The target was the DUF4176 domain-containing protein from *Aggregatibacter kilianii*; the sequence shown may be one domain of it. The binder was an antibody Fv, a heavy and a light variable domain, whose residues carry the prefixes H: and L: below. Residues are numbered sequentially along each chain.

Target sequence: MLPLGSVVRLKDSIENAKLLIIARLVVVERDGVEGYFEYAACPHAIGANEKVFFYFNEEDILHIYFKGYVDEIELELNQLHEDTIRKTKLPRLKIRK

Starting design: VH: QVQLVQSGAEVKKPGSSVKVSCKASGGTSSNIDISWVRQAPGQGLEWMGWINADDGKINYAQKFQGRVIITADESSNTAYMELNSLKSEDTAVYYCAKERDYYDSGGYSSSGQGFAIWGQGTMVTVSS VL: DIVLTQTPLSLPVSLGDQASISCRSSQSLLHQSIPTWRHWYLQKPGQSPKLLIYKTSKRASGVPDRFSGSGSGTDFTLKISRVEAEDLGVYFCSQEDMTGTTTFGAGTKLELK

In silico complex, binder last:
Amino acid sequence: MLPLGSVVRLKDSIENAKLLIIARLVVVERDGVEGYFEYAACPHAIGANEKVFFYFNEEDILHIYFKGYVDEIELELNQLHEDTIRKTKLPRLKIRK
Amino acid sequence: QVQLVQSGAEVKKPGSSVKVSCKASGGTSSNIDISWVRQAPGQGLEWMGWINADDGKINYAQKFQGRVIITADESSNTAYMELNSLKSEDTAVYYCAKERDYYDSGGYSSSGQGFAIWGQGTMVTVSS
Amino acid sequence: DIVLTQTPLSLPVSLGDQASISCRSSQSLLHQSIPTWRHWYLQKPGQSPKLLIYKTSKRASGVPDRFSGSGSGTDFTLKISRVEAEDLGVYFCSQEDMTGTTTFGAGTKLELK
């Protein structure tokens, strides 16, 4: 998984918006279905001020502009998150077009 | 409504093993998704692990890793918990418990619902 | 590891009183990175535990509306607006994470003065 603070663009972005990844393993309820997305992001230029969040998965990423900070804690988090995905009973949600 | 019925009380010697059964009945779901929780006399609740027979996933509490074996038999709708190398500290009531299945238009989930369904408990006494 | 601290451990009441039980989750920075859910259970003497509140504030089936749950961050609370005799017993908070791993608090005994 990409680190928090990574800046990406999605495959179907109309405006080529740059998104700042601010959360991972996000549980969402959509149309009565509870599941998870691998990432949540806000617009890079605005940050979280407007509380506009985009949910997506690795497969939705077209381009990585910046890879966030990586240290020993981030390596442990990656292992924990992979373990969590393997063990969870929650379905992985897909973006809608 | 699903009901969980457990095997009867057992008395065991230190160093031996115990295998407790938990039979699910009375519901329309055939999915075995069972957690095990124990309670020593006068003490609190302690989660031991879970099994989901549909996908074969198992998760053990770190404290019991290497001593507990959780299995399921889908043909009989029965889950089992086996605890090895018993000590006097393992004297407790052992419960099986199930989260309510979450069904809607897009899928199934049994996480985050809490243990809505409990077995009656099985007293295991470990004495020399 | 995750620790749930319940306060108080013993809560003497008179029938008709309000009751409030608190639970605080203490967990590592790593464990804070995965989704969690918080629940409340009641265990009456000689009985199995019974789910009262799930996902912080949702009442389980058949639970009277005098029971309410709330919480933010690491703190969550169970309130009983008017204690009845059938509410006596031990209350456990719990936290479940996205892997299904569950931790219980030590319990709060709700008892008559």

All structures here were computed, and so was every change in binding; none was measured.

In its modelled pose, the starting design gripped one face of the target, formed by a helix, the loop after it and neighbouring strands. The light chain covered the helix. L:Leu30 packed against target Glu76 and Leu77, L:Ser33 hydrogen-bonded to target His81, and L:Ile34 rested on target Leu80 and Thr84. L:Met98 reached target Leu25, Tyr36, Thr84 and Thr88. The heavy chain met the loop, where H:Asp33 formed a salt bridge with target Lys89 and H:Trp50 packed on the same lysine. H:Lys57 hydrogen-bonded to the backbone of target Arg86 and Thr88. Farther along, H:Asp104 lay against target Val33, while L:Lys55 formed a salt bridge with target Glu34. This was the first reference; each variant below was built on the best design so far.

### Variant 1: L:Ser33Gln

This swap exchanged a small hydroxyl side chain in CDR-L1 for a longer amide. L:Ser33 had hydrogen-bonded to target His81, on the helix. The variant ranked far lower, and the starting design was kept. The model gave no trustworthy placement for the new complex, so the fate of the hydrogen bond could not be read. Glutamine can also form hydrogen bonds, so its greater size is the likelier problem, though this is an inference.

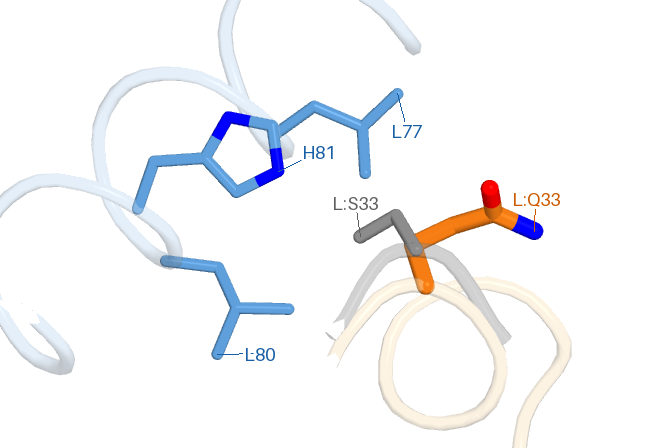
L:Ser33Gln beside target Leu77, Leu80 and His81, with the old side chain in gray, the new one in orange and the target's residues in blue. Each close-up shows one of several predicted models, with close polar atoms joined by dashes; only those that persist from model to model count as bonds in the text.

### Variant 2: H:Gly106Tyr + H:Ser110Arg + L:Leu30Asn

Two swaps fell in CDR-H3 and one in CDR-L1. H:Gly106 had no steady contact with the target, and H:Ser110 only grazed target Lys89. L:Leu30 packed on target Glu76 and Leu77. Together the swaps were predicted to impair binding severely, and none was carried forward. No reliable pose came back. Trading leucine for polar asparagine next to target Leu77 may have cost hydrophobic contact, but the three swaps were not separated and the loss cannot be assigned to any one of them.

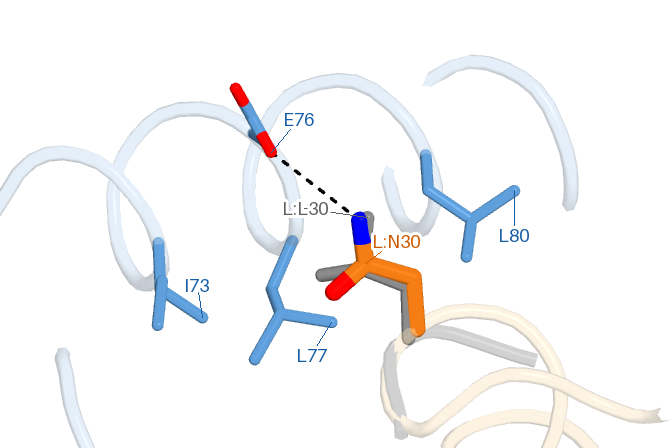
L:Leu30Asn beside target Ile73, Glu76, Leu77 and Leu80.

### Variant 3: H:Gly106Arg

Here a residue with no side chain, and no steady contact, was replaced by a long, positively charged one. Predicted affinity was about the same, and the starting design remained the reference. The contacts did change: the H:Arg106 side chain hydrogen-bonded to the backbone of target Asp31 and packed on target Val33. The added contacts brought no predicted gain, and the pose does not show why.

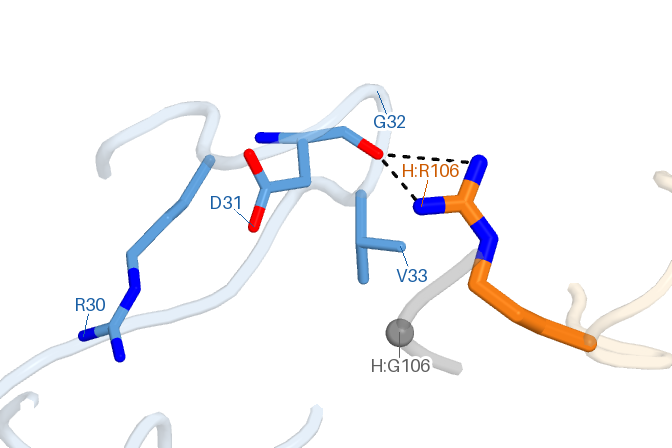
H:Gly106Arg beside target Arg30, Asp31, Gly32 and Val33, with the old binder laid onto the new pose.

### Variant 4: H:Ser109His

H:Ser109, in CDR-H3, made only slight contact with target Lys89 and Leu90. The swap introduced a larger, aromatic side chain. The variant ranked level with the best design so far, which was left unchanged. H:His109 made equally slight contact, now with target Glu34 and Pro91. One weak set of contacts had replaced another, which fits the flat result.

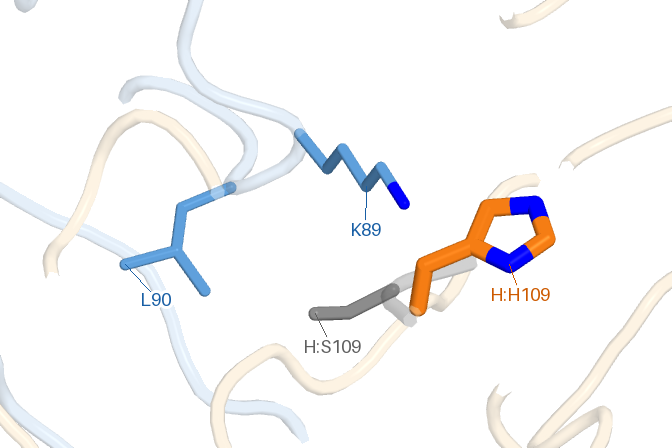
H:Ser109His beside target Lys89 and Leu90.

### Variant 5: H:Asp104Thr

H:Asp104 packed on target Val33. Threonine removed its negative charge and supplied a small side chain with a methyl group. The swap made no real difference to predicted affinity and was not adopted. H:Thr104 packed on the same valine, so the main contact survived. The charge of the aspartate therefore seems to have contributed little here.

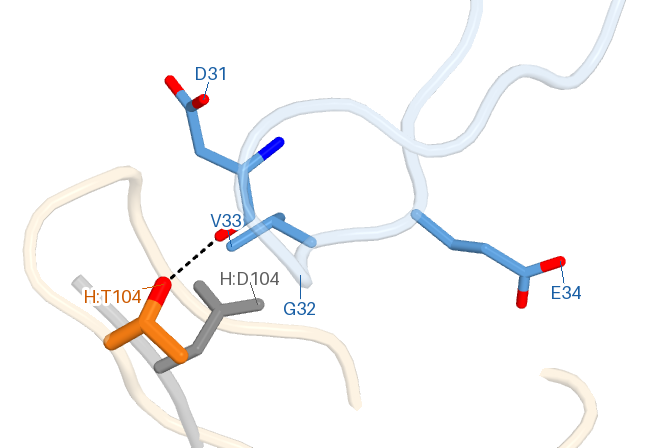
H:Asp104Thr beside target Asp31, Gly32, Val33 and Glu34.

### Variant 6: H:Gln113Arg

At the end of CDR-H3, H:Gln113 lightly touched target Glu34. The swap put a positive charge near that acidic residue. The modelled interface neither improved nor deteriorated appreciably, and glutamine was retained. H:Arg113 held no steady contact with the target. Opposite charges should attract, but in this pose the arginine did not settle against the glutamate, which may be why nothing was gained.

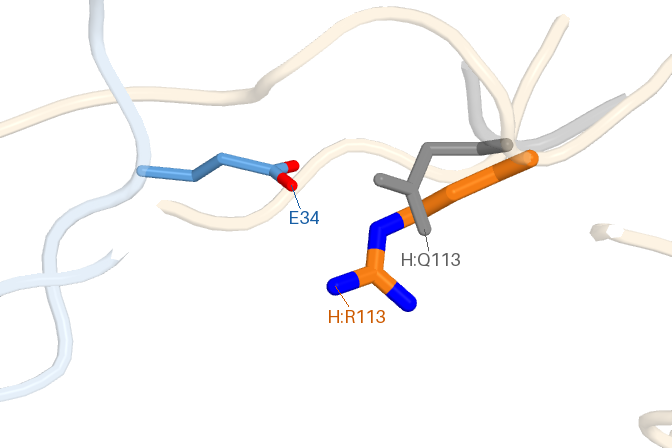
H:Gln113Arg beside target Glu34.

### Variant 7: H:Asp33Leu + H:Ser110His + L:Ser33Glu

This variant changed both chains. H:Asp33 packed on target Lys89 and formed a salt bridge with it, H:Ser110 grazed the same lysine, and L:Ser33 hydrogen-bonded to target His81. Predicted affinity was lower, and all three original residues were kept. Again there was no dependable pose from which to read new contacts. L:Ser33Glu, like L:Ser33Gln before it, put a larger side chain where serine had been, which may have contributed. The other two swaps could equally have played a part.

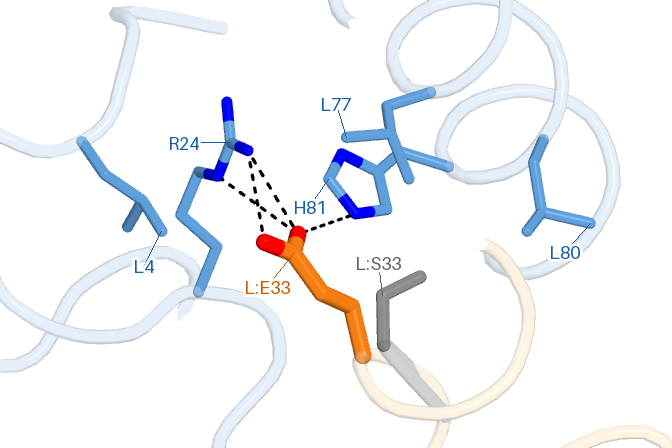
L:Ser33Glu beside target Leu4, Arg24, Leu77, Leu80 and His81.

### Variant 8: H:Asp33His + H:Asp104Asn + H:Gly106Asn

Two acidic residues and a glycine were replaced in the heavy chain. H:Asp33 made its salt bridge with target Lys89, H:Asp104 packed on target Val33, and H:Gly106 had no steady contact. The variant ranked higher, and all three swaps were carried forward in the new best design so far.

H:His33 still packed on target Lys89, without the salt bridge. H:Asn104 kept its packing on target Val33, and its side chain hydrogen-bonded to the backbone of target Asp31. H:Asn106 only brushed target Arg30 and Asp31. Elsewhere, H:Trp50 lost its packing on target Lys89 and H:Lys57 its hydrogen bond to the backbone of target Thr88. The new hydrogen bond from H:Asn104 may have helped, since H:Asp104Thr kept the packing alone and gained nothing. Even so, the improvement belongs to the three swaps jointly.

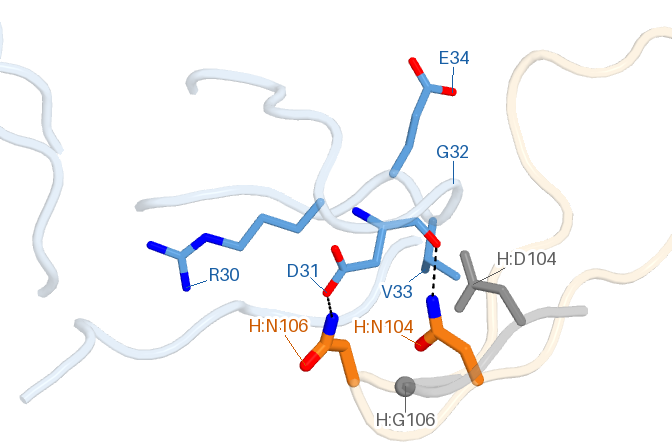
H:Asp104Asn and H:Gly106Asn beside target Arg30, Asp31, Gly32, Val33 and Glu34.

### Variant 9: L:Ile34Phe

L:Ile34, in CDR-L1, packed on target Leu80 and Thr84. Phenylalanine kept the hydrophobic character but added bulk and a flat ring. Binding was predicted to be strongly impaired, and isoleucine stayed. The model offered no confident arrangement of the complex. Since both residues are hydrophobic, the likelier fault is size or shape: the space against the helix may be too tight for the ring.

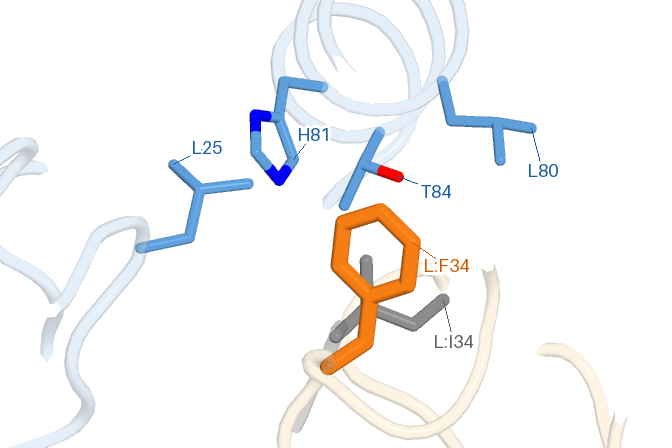
L:Ile34Phe beside target Leu25, Leu80, His81 and Thr84.

### Variant 10: H:Tyr108Trp

One aromatic residue of CDR-H3 was exchanged for a larger one. H:Tyr108 had made only glancing contact with target Lys89 and Pro91. Predicted affinity hardly moved, and tyrosine was kept. H:Trp108 made no steady contact with the target. A side chain at the margin of the interface had little to lose, which probably accounts for the result.

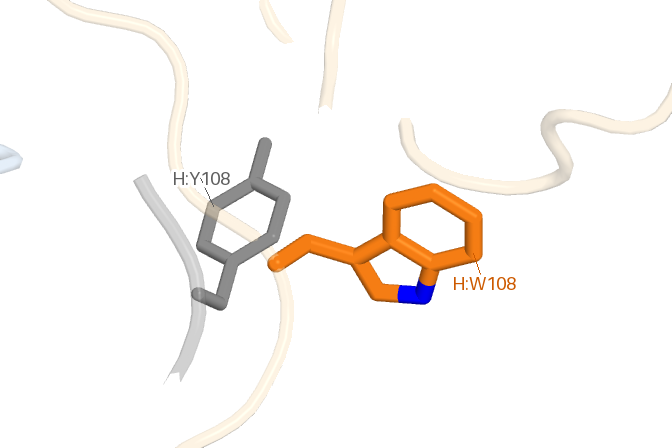
H:Tyr108Trp, with no target residue close enough to be drawn.

### Variant 11: L:Met98Phe

In the best design so far, L:Met98 of CDR-L3 packed on target Tyr36, Thr84, Thr88 and Leu90, and its backbone hydrogen-bonded to target Thr88. The swap replaced a flexible hydrophobic side chain with a rigid aromatic one. The variant ranked far lower, so methionine remained. No reliable pose was obtained. Hydrophobicity was preserved, so the ring's shape and stiffness are the probable difficulty in a spot where methionine met several residues at once.

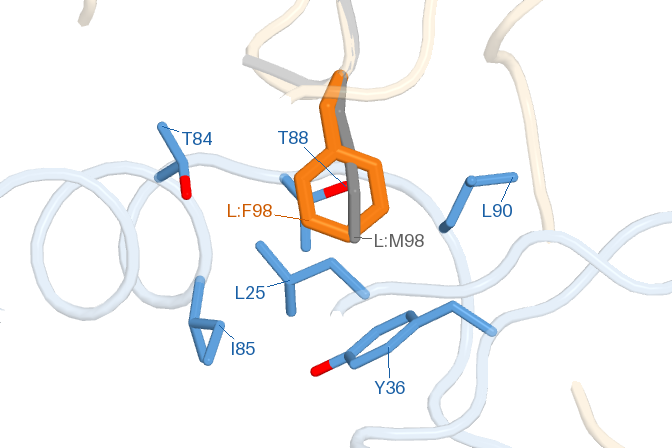
L:Met98Phe beside target Leu25, Tyr36, Thr84, Ile85, Thr88 and Leu90.

### Variant 12: H:Asn106Met + H:Tyr108Val + H:Ser111Pro

Three CDR-H3 residues were made more hydrophobic. H:Asn106 brushed target Arg30 and Asp31, H:Tyr108 lightly touched target Lys89 and Pro91, and H:Ser111 packed on target Leu90. The modelled interface deteriorated, and none of the swaps was kept. Yet the new side chains all found partners: H:Met106 packed on target Val33, H:Val108 on target Pro91, and H:Pro111 on target Lys89 and Leu90. The contacts therefore do not explain the decline, and it cannot be traced to a single swap.

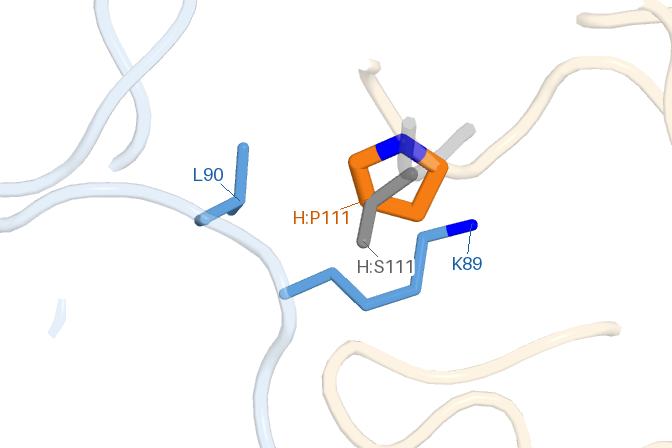
H:Ser111Pro beside target Lys89 and Leu90.

### Variant 13: H:Tyr103Phe

This swap removed only a hydroxyl group. H:Tyr103 had made slight contact with target Val33. The change left the ranking essentially where it was, and tyrosine was retained. H:Phe103 had no steady contact with the target. The hydroxyl evidently mattered little to the prediction, as might be expected of a residue so loosely engaged.

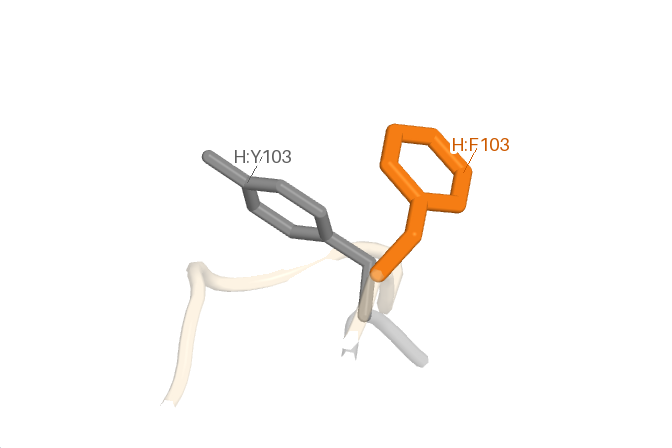
H:Tyr103Phe, with no target residue close enough to be drawn.

### Variant 14: H:Gly112Ile

H:Gly112, late in CDR-H3, had no steady contact with the target. Isoleucine gave the position a branched hydrophobic side chain. The swap was predicted to improve binding, and it was carried forward.

H:Ile112 packed on target Lys89 and Leu90. In the same model, L:Glu96 formed a salt bridge with target Lys89, and the backbone of L:Met98 hydrogen-bonded to the backbone of that lysine. There were losses too: H:His33 no longer packed on target Lys89, H:Asn104 on target Val33, or H:Ser111 on target Leu90. The likely benefit is hydrophobic surface where glycine had offered none, perhaps aided by the new light-chain contacts.

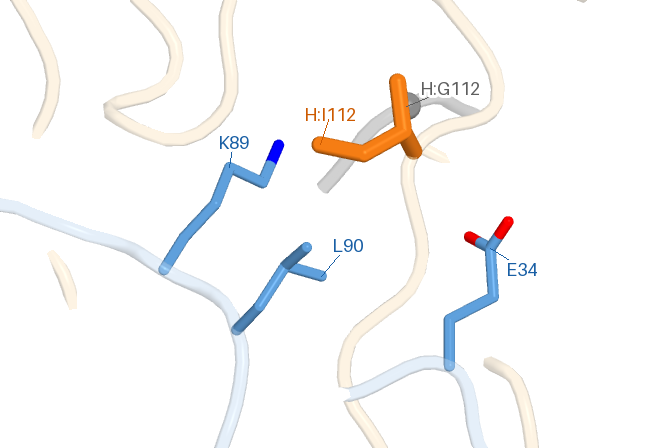
H:Gly112Ile beside target Glu34, Lys89 and Leu90.

### Variant 15: L:Trp37His

L:Trp37, in CDR-L1, packed on target Val27 in the best design so far. Histidine is smaller and more polar, and can carry a positive charge. The variant ranked higher and became the new best.

L:His37 hydrogen-bonded to target Glu34. Around it, H:Ser111 packed on the same glutamate, H:Gln113 hydrogen-bonded to it, and H:His33 again packed on target Lys89. L:Leu30 lost its packing on target Glu76. A polar side chain probably suits the acidic glutamate better than tryptophan did, and this may have outweighed the lost packing on target Val27.

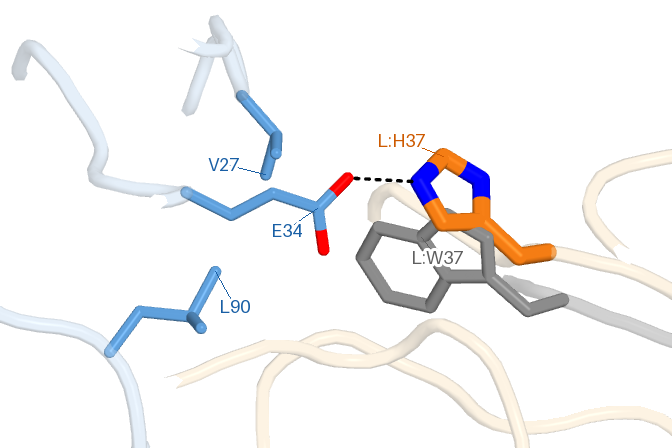
L:Trp37His beside target Val27, Glu34 and Leu90.

### The final design

The last variant was the best overall. It combined H:Asp33His, H:Asp104Asn, H:Gly106Asn, H:Gly112Ile and L:Trp37His, and it ranked far higher than the starting design. Confidence in its modelled interface was moderate.

Final design: VH: QVQLVQSGAEVKKPGSSVKVSCKASGGTSSNIHISWVRQAPGQGLEWMGWINADDGKINYAQKFQGRVIITADESSNTAYMELNSLKSEDTAVYYCAKERDYYNSNGYSSSIQGFAIWGQGTMVTVSS VL: DIVLTQTPLSLPVSLGDQASISCRSSQSLLHQSIPTHRHWYLQKPGQSPKLLIYKTSKRASGVPDRFSGSGSGTDFTLKISRVEAEDLGVYFCSQEDMTGTTTFGAGTKLELK

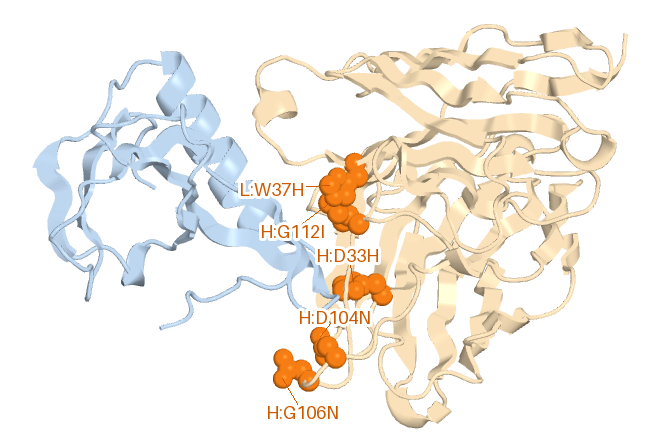
The whole final complex, with the target in pale blue, the binder in pale orange and the side chains that differ from the start as orange spheres.

### What this target wants from a binder

The predictions favored a light chain that fits closely against the target's helix. L:Leu30 met target Leu77, L:Ile34 met target Leu80 and Thr84, and L:Met98 spanned target Leu25, Val27, Tyr36, Thr84 and Thr88. These positions called for flexible or compact hydrophobic side chains. Phenylalanine was strongly disfavored at L:34 and L:98, and asparagine at L:30 appeared only in a failed combination. L:33 favored small serine, bonded to target His81; glutamine alone ranked far lower, and glutamate lower in company.

Target Lys89 and Leu90 favored a mix of hydrophobic and acidic partners. H:Ile112 packed on both, while H:Glu99 and L:Glu96 formed salt bridges with the lysine. At H:33, histidine belonged to a successful combination and leucine to an unsuccessful one, so neither was tested alone.

Target Glu34 favored polar or positively charged neighbours: L:His37, H:Gln113 and L:Lys55. Charge alone was not enough, since arginine at H:113 found no steady contact and brought no gain.

The tip of CDR-H3 was more forgiving. Single swaps at H:103, H:104, H:106, H:108 and H:109 changed little. Asparagine at H:104 and H:106 came with a gain only alongside H:Asp33His, and neither residue kept a notable contact in the final model. Added contact there was no guarantee either, as the hydrophobic trio at H:106, H:108 and H:111 showed. The predictions thus favored preserving the close fit at the helix and placing new side chains where they can meet target Glu34, Lys89 and Leu90.